Biochemist: The target is a UPF0033 domain-containing protein, possibly one domain of it, with this sequence: MAEANEELDVRGLNCPQPILRLRVGLKKIKPGQVLQVIATDPGSTRDIMTFCEQTDNTLLSSSQEAGNYIFFIQKD
The binder is a nanobody, numbered straight along its chain, which starts as: QVQLQESGGGLVQAGGSLRLSCAASGNDLSKNWNGWYRQAPGKEREFVAAITRRGRLKYADSVKGRFTISRDNAKNTVYLQMNSLKPEDTAVYYCASDGLQYWGQGTQVTVSS

This is the structural model for those sequences.
Amino acid sequence: MAEANEELDVRGLNCPQPILRLRVGLKKIKPGQVLQVIATDPGSTRDIMTFCEQTDNTLLSSSQEAGNYIFFIQKD
Amino acid sequence: QVQLQESGGGLVQAGGSLRLSCAASGNDLSKNWNGWYRQAPGKEREFVAAITRRGRLKYADSVKGRFTISRDNAKNTVYLQMNSLKPEDTAVYYCASDGLQYWGQGTQVTVSS
């Protein structure tokens, strides 16, 4: 099971705000640590995948629960 | 159009080894993100290993030191060498390319104790 070192709640926010907040949230953790992101914007999955590819961060897992999109991202 | 074909899965004893292959057509793997994810029954698909667009190798903590990702650019094929296999590695293994845009059909890996 993925466990996070920090949590980022961007529910209610729409593009580009979830990604902007993700960049800030990753600064709060060290390389190798994990950030959990919870979002409601349905575009977040693609946006986060693209962000991770472009920045060398790793999307460890993603899931959906009750209208929420949950991501675990490991900092490079 | 991009097509990914996994192969090399099977049944293996704990402590054994397997090498998975992902042959791609319709793209150039050497210029793109390539990776492996896996999914065990009842679990979410999880990251295993990747070669980033910048050519860096990344591994999930659970497989570091046991799995090695590599690429043969001439064959447009990505490999996953899996050593010291454990029952916990049992899953369907999927290759992905171009930032998770394209996926293969998956190959089953079963590790018996």
How does it sit on the target?

Structural biologist: It covers the end of a target helix, around Met49 to Thr55, the loop at Asp56 and Asn57, and the strand from Thr58 to Ser62. In CDR1, binder Trp33 packs against target Glu53. In CDR2, binder Arg53 rests on that same glutamate, Arg54 and Arg56 form salt bridges with target Asp56, and Arg56 and Lys58 reach target Asp76. Binder Leu100, in CDR3, lies on target Met49, while framework residues Tyr37 and Phe47 meet the strand. These poses, and every binding effect we discuss, come from a structure prediction model, not from a laboratory test.

Biochemist: Take T52I, R54M and K58L together, all in CDR2. Thr52 only grazes target Asp56, Arg54 has its salt bridge there, and Lys58 bonds with Asp56's backbone, Thr58 and Asp76. How does this variant alter the way the binder recognises the target?

Structural biologist: Recognition is predicted to worsen, so the starting design remains the incumbent. The model finds no dependable placement for the variant, so there are no new contacts to read. Removing two positive charges opposite acidic residues may be part of the cost, but the three substitutions can't be separated.

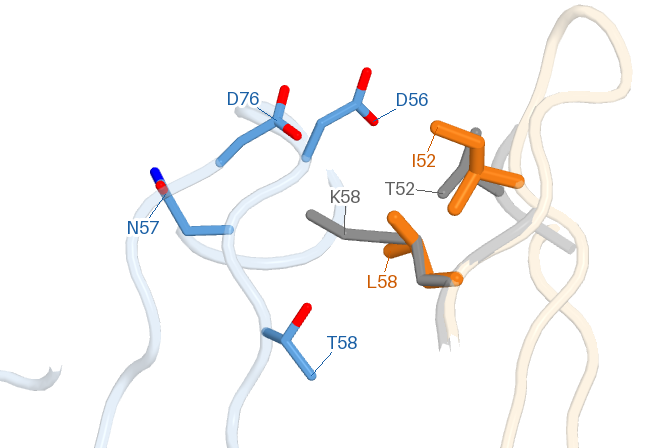
Close-up of T52I and K58L laid onto the earlier design's pose, with the old side chains in gray, the new ones in orange and target residues Asp56, Asn57, Thr58 and Asp76 in blue. Only one of the repeated predictions is pictured each time, with dashes for its possible hydrogen bonds; the text follows the consensus of the predictions, so the two can differ.

Biochemist: Next, Q101A in CDR3, where Gln101 has no steady contact with the target. Does it give better affinity than the incumbent has?

Structural biologist: No, the predicted affinity is poorer, and the incumbent stays. Again the model settles on no reliable pose. Since Gln101 touches nothing firmly beforehand, the contacts don't explain the loss.

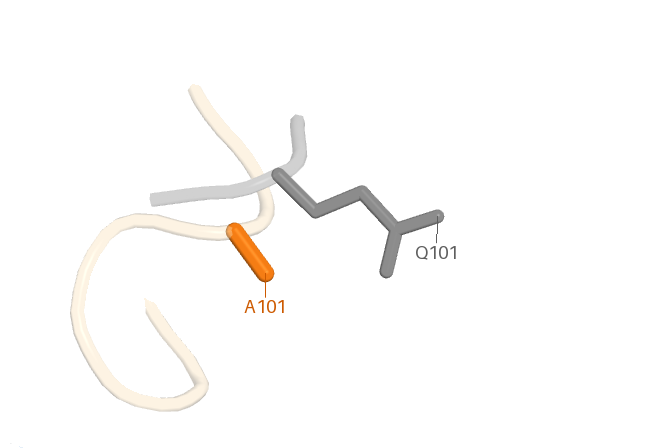
Close-up of Q101A, with no target residue near enough to be drawn.

Biochemist: What happens to binding in the R53L variant? Arg53 lies against target Glu53.

Structural biologist: It likely goes up, by a large margin, and R53L becomes the incumbent. Leu53 packs on target Glu53 and Gln54, and the backbone of binder Gly99 gains a hydrogen bond to Glu53. Those changes look modest beside so large a predicted gain, so the contacts explain it only in part.

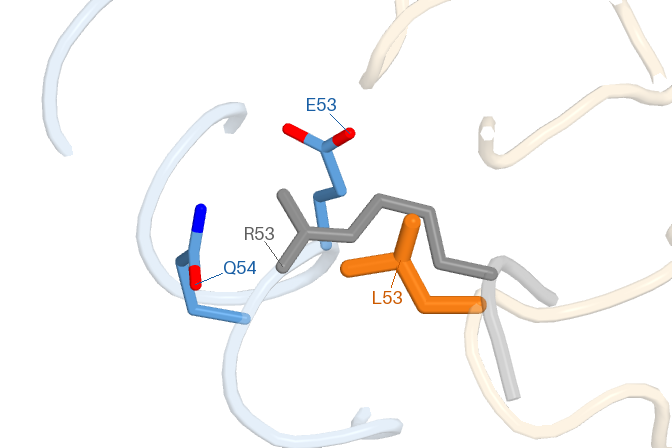
Close-up of R53L beside target residues Glu53 and Gln54.

Biochemist: Now W33Q, K58P and D98N together. Trp33 packs on target Glu53, Lys58 bonds with the backbone of Asp56 and pairs with Asp76, and Asp98 sits at the edge of Glu53. Is this bad news for binding?

Structural biologist: No, it's predicted to be good news, and the triple variant is carried forward. Gln33 still packs on target Glu53, and its side chain hydrogen-bonds to the backbones of Asn57 and Leu59. Pro58 packs on Thr58 but gives up the salt bridge, and Asn98 still only skirts Glu53. Elsewhere, Thr52 and the backbones of Leu53 and Arg54 gain hydrogen bonds to Asp56, while Phe47 loses its backbone pairing with Leu60. Glutamine's polar side chain may suit exposed backbone better than tryptophan does, though the credit is shared.

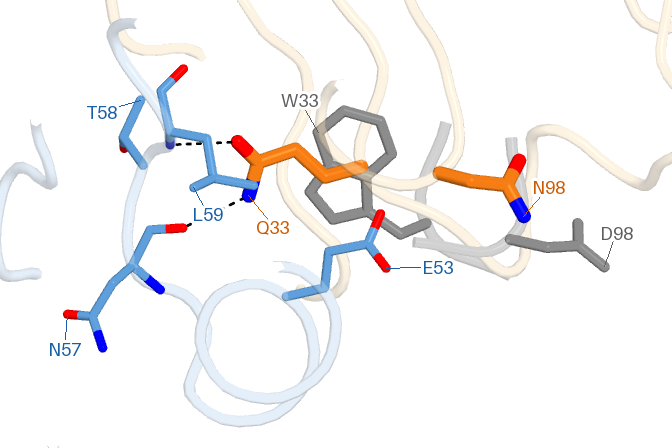
Close-up of W33Q and D98N with target residues Glu53, Asn57, Thr58 and Leu59.

Biochemist: Then L53R, N98G and Q101A. Leu53 packs on target Gln54, and its backbone bonds to Asp56; Asn98 skims Glu53; Gln101 now packs on Arg46 and Met49. Compared with the incumbent, has binding improved?

Structural biologist: No, binding is predicted to decline sharply, so the incumbent holds. Arg53 keeps only the backbone bond to Asp56, Gly98 makes slight contact with Met49 and Glu53, and Ala101 hardly reaches Met49. Lost packing from the short alanine may contribute, but the trio hides each share.

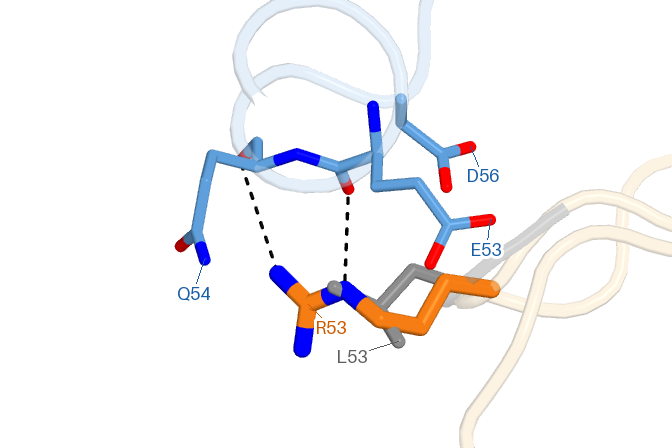
Close-up of L53R with target residues Glu53, Gln54 and Asp56.

Biochemist: How do L53R, R54G and N98G together alter recognition? Leu53 and Asn98 are as before, and Arg54 packs on target Asp56 while its backbone bonds there.

Structural biologist: Recognition is predicted to worsen greatly, and the incumbent is kept. Arg53 and Gly54 retain their backbone bonds to Asp56, but the packing from both side chains is gone. Glycine has no side chain to cover Asp56, which may be one reason among the three.

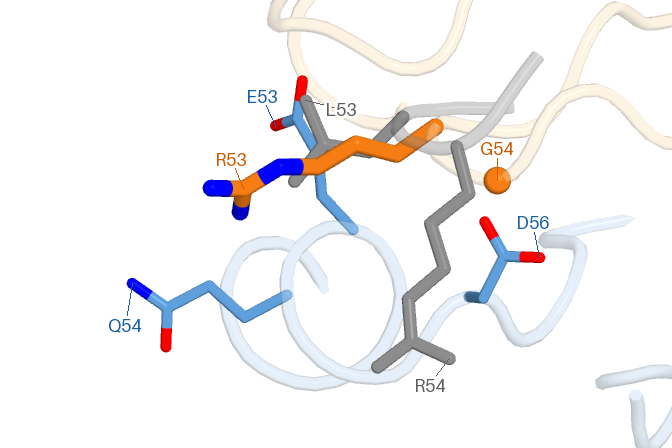
Close-up of L53R and R54G with target residues Glu53, Gln54 and Asp56.

Biochemist: Does L53R with L100M and Q101A do better? Leu100 packs on target Leu59, Ser61 and Ser62, and the other two residues are as described.

Structural biologist: No, its predicted affinity is much poorer, so nothing is carried forward. Arg53 packs on Glu53, Met100 matches leucine's contacts, and Ala101 keeps Met49 but loses Arg46. Arg54 gains a salt bridge with Asp76, yet Gln33 loses its bond to Leu59's backbone and Gly99 its bond to Glu53. Those two lost bonds may matter, though no single substitution can be blamed.

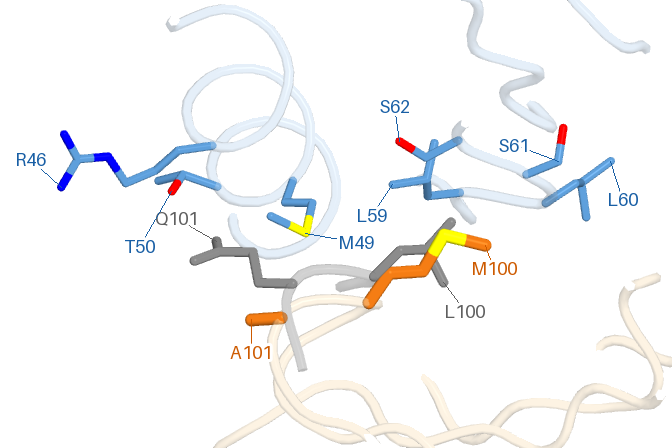
Close-up of L100M and Q101A with target residues Arg46, Met49, Thr50, Leu59, Leu60, Ser61 and Ser62.

Biochemist: What happens to binding in the N32S, L53Q and G99D variant? Asn32 barely meets target Glu53, Leu53 packs on Gln54, and Gly99's backbone bonds to Glu53.

Structural biologist: It likely goes down, and far down; the incumbent remains. The model offers no trustworthy pose. Placing a negative aspartate near target Glu53 could cause repulsion, but the other two substitutions may also contribute.

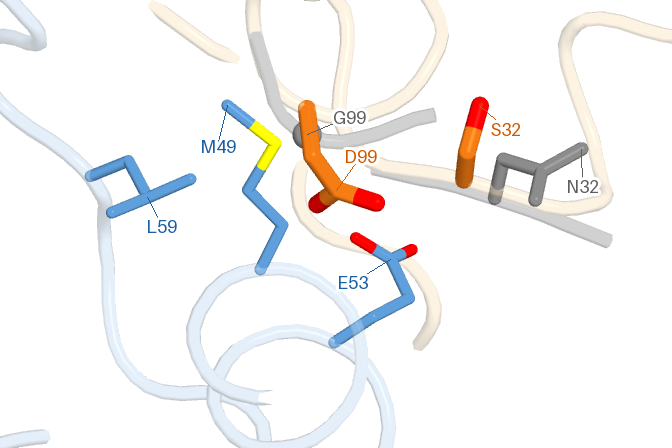
Close-up of N32S and G99D with target residues Met49, Glu53 and Leu59.

Biochemist: Would N32K, L53Y and R56K be bad news? Arg56 is busy: it has salt bridges with target Asp56 and Asp76, and hydrogen bonds to Asp56's backbone and to Thr58.

Structural biologist: Yes, very bad news by the prediction, and the incumbent stands. The pose is again unresolved. Lysine keeps the charge at 56 but has fewer hydrogen-bonding groups than arginine, which may hurt; the combination leaves that unproven.

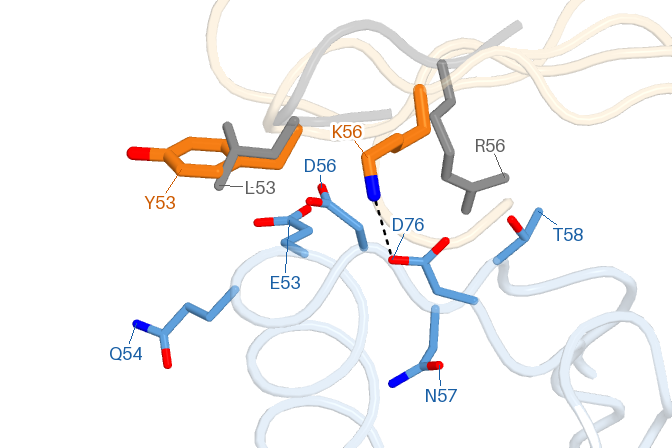
Close-up of L53Y and R56K with target residues Glu53, Gln54, Asp56, Asn57, Thr58 and Asp76.

Biochemist: Consider L100M alone, then, with Leu100 on target Leu59, Ser61 and Ser62. Is binding improved over the incumbent?

Structural biologist: No, binding is predicted to decline, and Leu100 is retained. Met100 keeps all those contacts and adds Leu60, while Arg54 gains a salt bridge with Asp76. Nothing visible is lost, so the contacts don't account for the result.

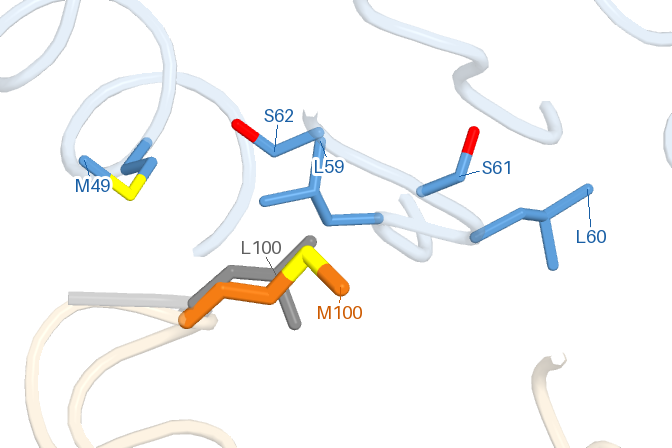
Close-up of L100M with target residues Met49, Leu59, Leu60, Ser61 and Ser62.

Biochemist: How does combining L100M with N32K and G99T alter recognition? Asn32 just touches target Glu53, and Gly99 bonds to it through its backbone.

Structural biologist: Recognition is predicted to improve, and this variant becomes the incumbent. Thr99 keeps the backbone bond, adds a side-chain hydrogen bond to Glu53, and packs on Met49, Glu53 and Leu59. Met100 now packs on Met49, Leu59 and Ser61, Lys32 stays at the fringe of Glu53, and Gln33 trades Leu59's backbone for Cys52's. Threonine's small polar side chain may suit this spot, though the gain belongs to the trio.

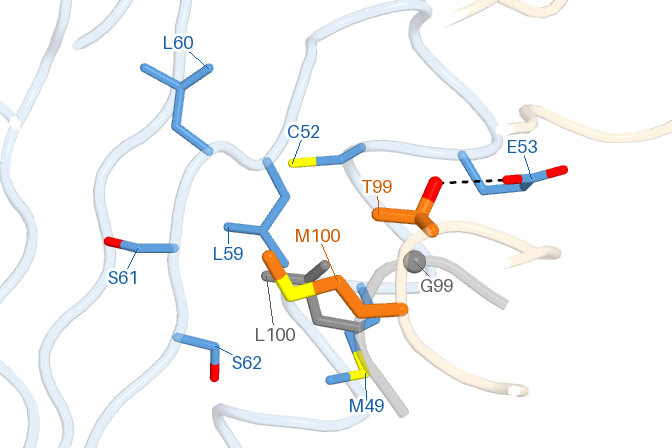
Close-up of G99T and L100M with target residues Met49, Cys52, Glu53, Leu59, Leu60, Ser61 and Ser62.

Biochemist: Does T99I then give better affinity? It replaces the threonine that packs on target Met49, Glu53 and Leu59 and bonds to Glu53.

Structural biologist: No, the predicted affinity is far poorer, so Thr99 stays. Ile99 packs on the same residues plus Cys52, but both hydrogen bonds to Glu53 disappear, as does Gln33's bond to Cys52's backbone. A greasy side chain can't hydrogen-bond to the glutamate, which probably outweighs the extra packing.

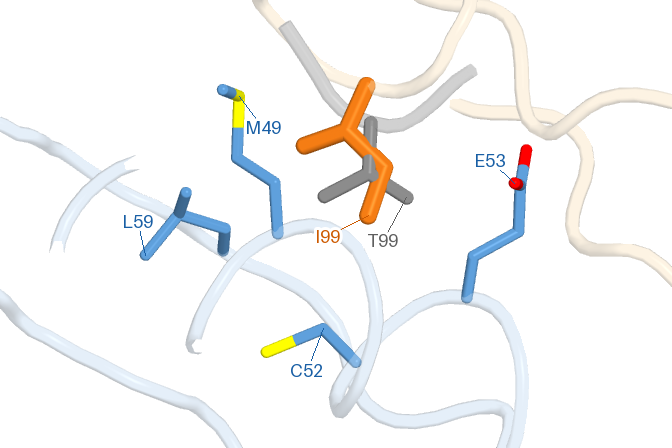
Close-up of T99I with target residues Met49, Cys52, Glu53 and Leu59.

Biochemist: What happens to binding with L53R alone in this incumbent? Leu53 now has only its backbone bond to target Asp56.

Structural biologist: It likely goes up, and L53R is carried forward. Arg53 keeps that bond, and its side chain adds hydrogen bonds to the backbones of Glu53 and Gln54 and a salt bridge with Asp56. Arg56 gives up its own salt bridge with Asp56. The positive charge probably helps here, whereas the earlier L53R variants carried other substitutions and lacked Lys32, Thr99 and, in two cases, Met100.

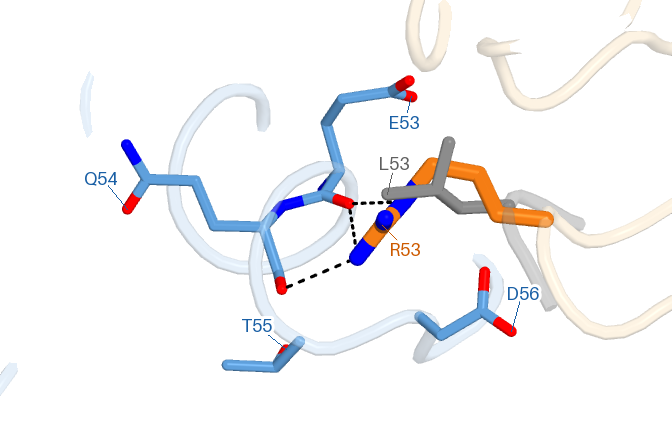
Close-up of L53R with target residues Glu53, Gln54, Thr55 and Asp56.

Biochemist: Are K32H, T52L and M100V together bad news? Lys32 grazes target Glu53, Thr52 hydrogen-bonds to Asp56, and Met100 packs on Met49, Leu59 and Ser61.

Structural biologist: Yes, seriously bad news by the prediction, and the incumbent stays. His32 gains a hydrogen bond to Glu53, but Leu52 merely packs on Asp56 and Asp76, Val100 reaches only Met49, and Thr99 no longer packs on Glu53. Valine's shorter side chain may leave the strand uncovered, though the effects are mixed together.

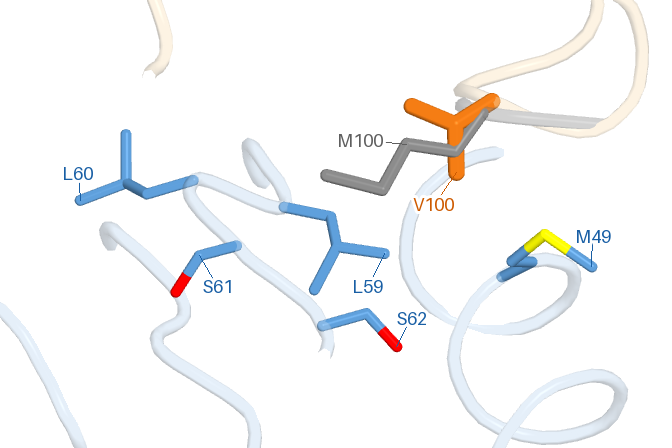
Close-up of M100V with target residues Met49, Leu59, Leu60, Ser61 and Ser62.

Biochemist: And R53Y, replacing the arginine that bonds to the backbones of target Glu53 and Gln54 and pairs with Asp56: has binding improved?

Structural biologist: No, it is predicted to decline, and Arg53 is kept. Tyr53 retains only the backbone bond to Asp56. Arg56 regains its salt bridge there, but Thr99 loses a bond to Glu53's backbone. Tyrosine lacks the positive charge to pair with Asp56, a likely part of the cost.

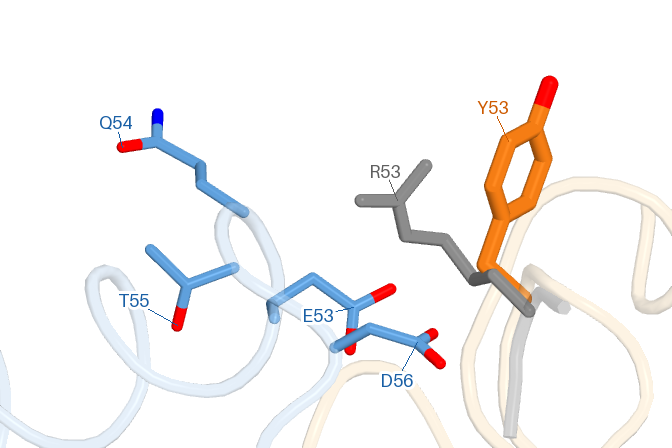
Close-up of R53Y with target residues Glu53, Gln54, Thr55 and Asp56.

Biochemist: How does R56Y alter recognition? Arg56 packs on target Asp76 and forms a salt bridge with it.

Structural biologist: Recognition is predicted to worsen, so Arg56 stays. Tyr56 still packs on Asp76 but can't form the salt bridge, and Arg54 loses its own bridge to Asp76 as well. Losing charge pairing at this acidic residue is the probable reason.

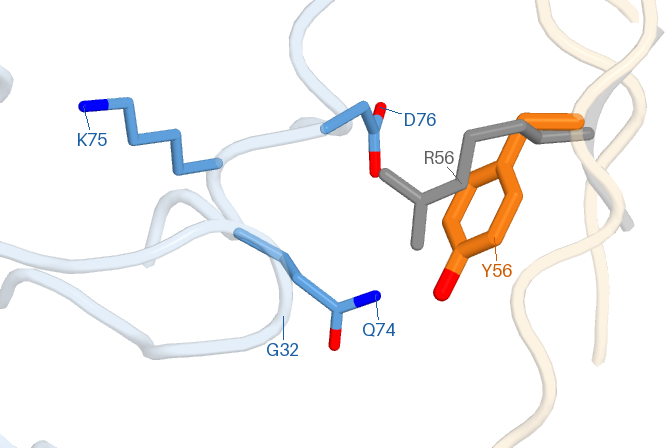
Close-up of R56Y with target residues Gly32, Gln74, Lys75 and Asp76.

Biochemist: Which design finishes as the best?

Structural biologist: The L53R variant built on Lys32, Thr99 and Met100, predicted to bind far better than the starting design. Position 53 is back to its original arginine, in changed surroundings. Its sequence is: QVQLQESGGGLVQAGGSLRLSCAASGNDLSKKQNGWYRQAPGKEREFVAAITRRGRLPYADSVKGRFTISRDNAKNTVYLQMNSLKPEDTAVYYCASNTMQYWGQGTQVTVSS

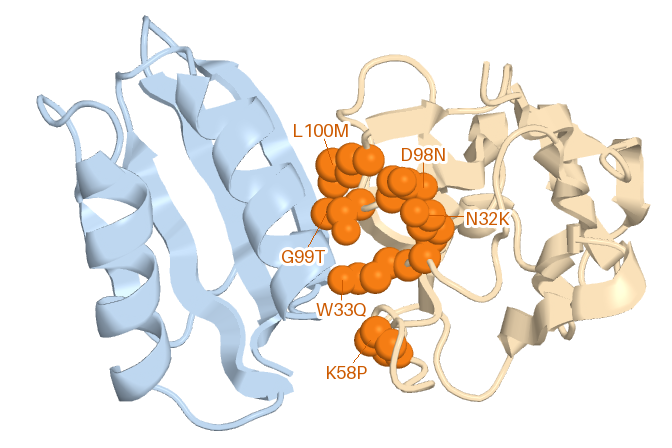
The whole final complex, with the target in pale blue, the binder in pale orange and the side chains that differ from the start as orange spheres.

Biochemist: So what does this target want from a binder?

Structural biologist: The predictions favor positive charge in CDR2, facing target Asp56 and Asp76. Arg56 is the clearest case: tyrosine alone is worse, and lysine appears only in a failed combination. Arg54 looks worth keeping, though its replacements were never tested alone. Position 53 depends on context: leucine helps the starting design, but arginine is better once Lys32, Thr99 and Met100 are present.

Around target Glu53, the predictions favor small and polar at 99. Threonine arrives in a winning trio, isoleucine alone is much worse, and aspartate appears in a failed combination. Glutamine at 33 can reach target backbone, but its benefit is tied to K58P and D98N.

Toward target Met49 and the strand, position 100 wants a hydrophobic side chain long enough to cover both. Methionine loses to leucine on its own, yet belongs to the winning trio with Lys32 and Thr99. Gln101 is best left alone, since alanine there is worse by itself and in both combinations. Above all, a substitution should be judged again whenever its neighbours change.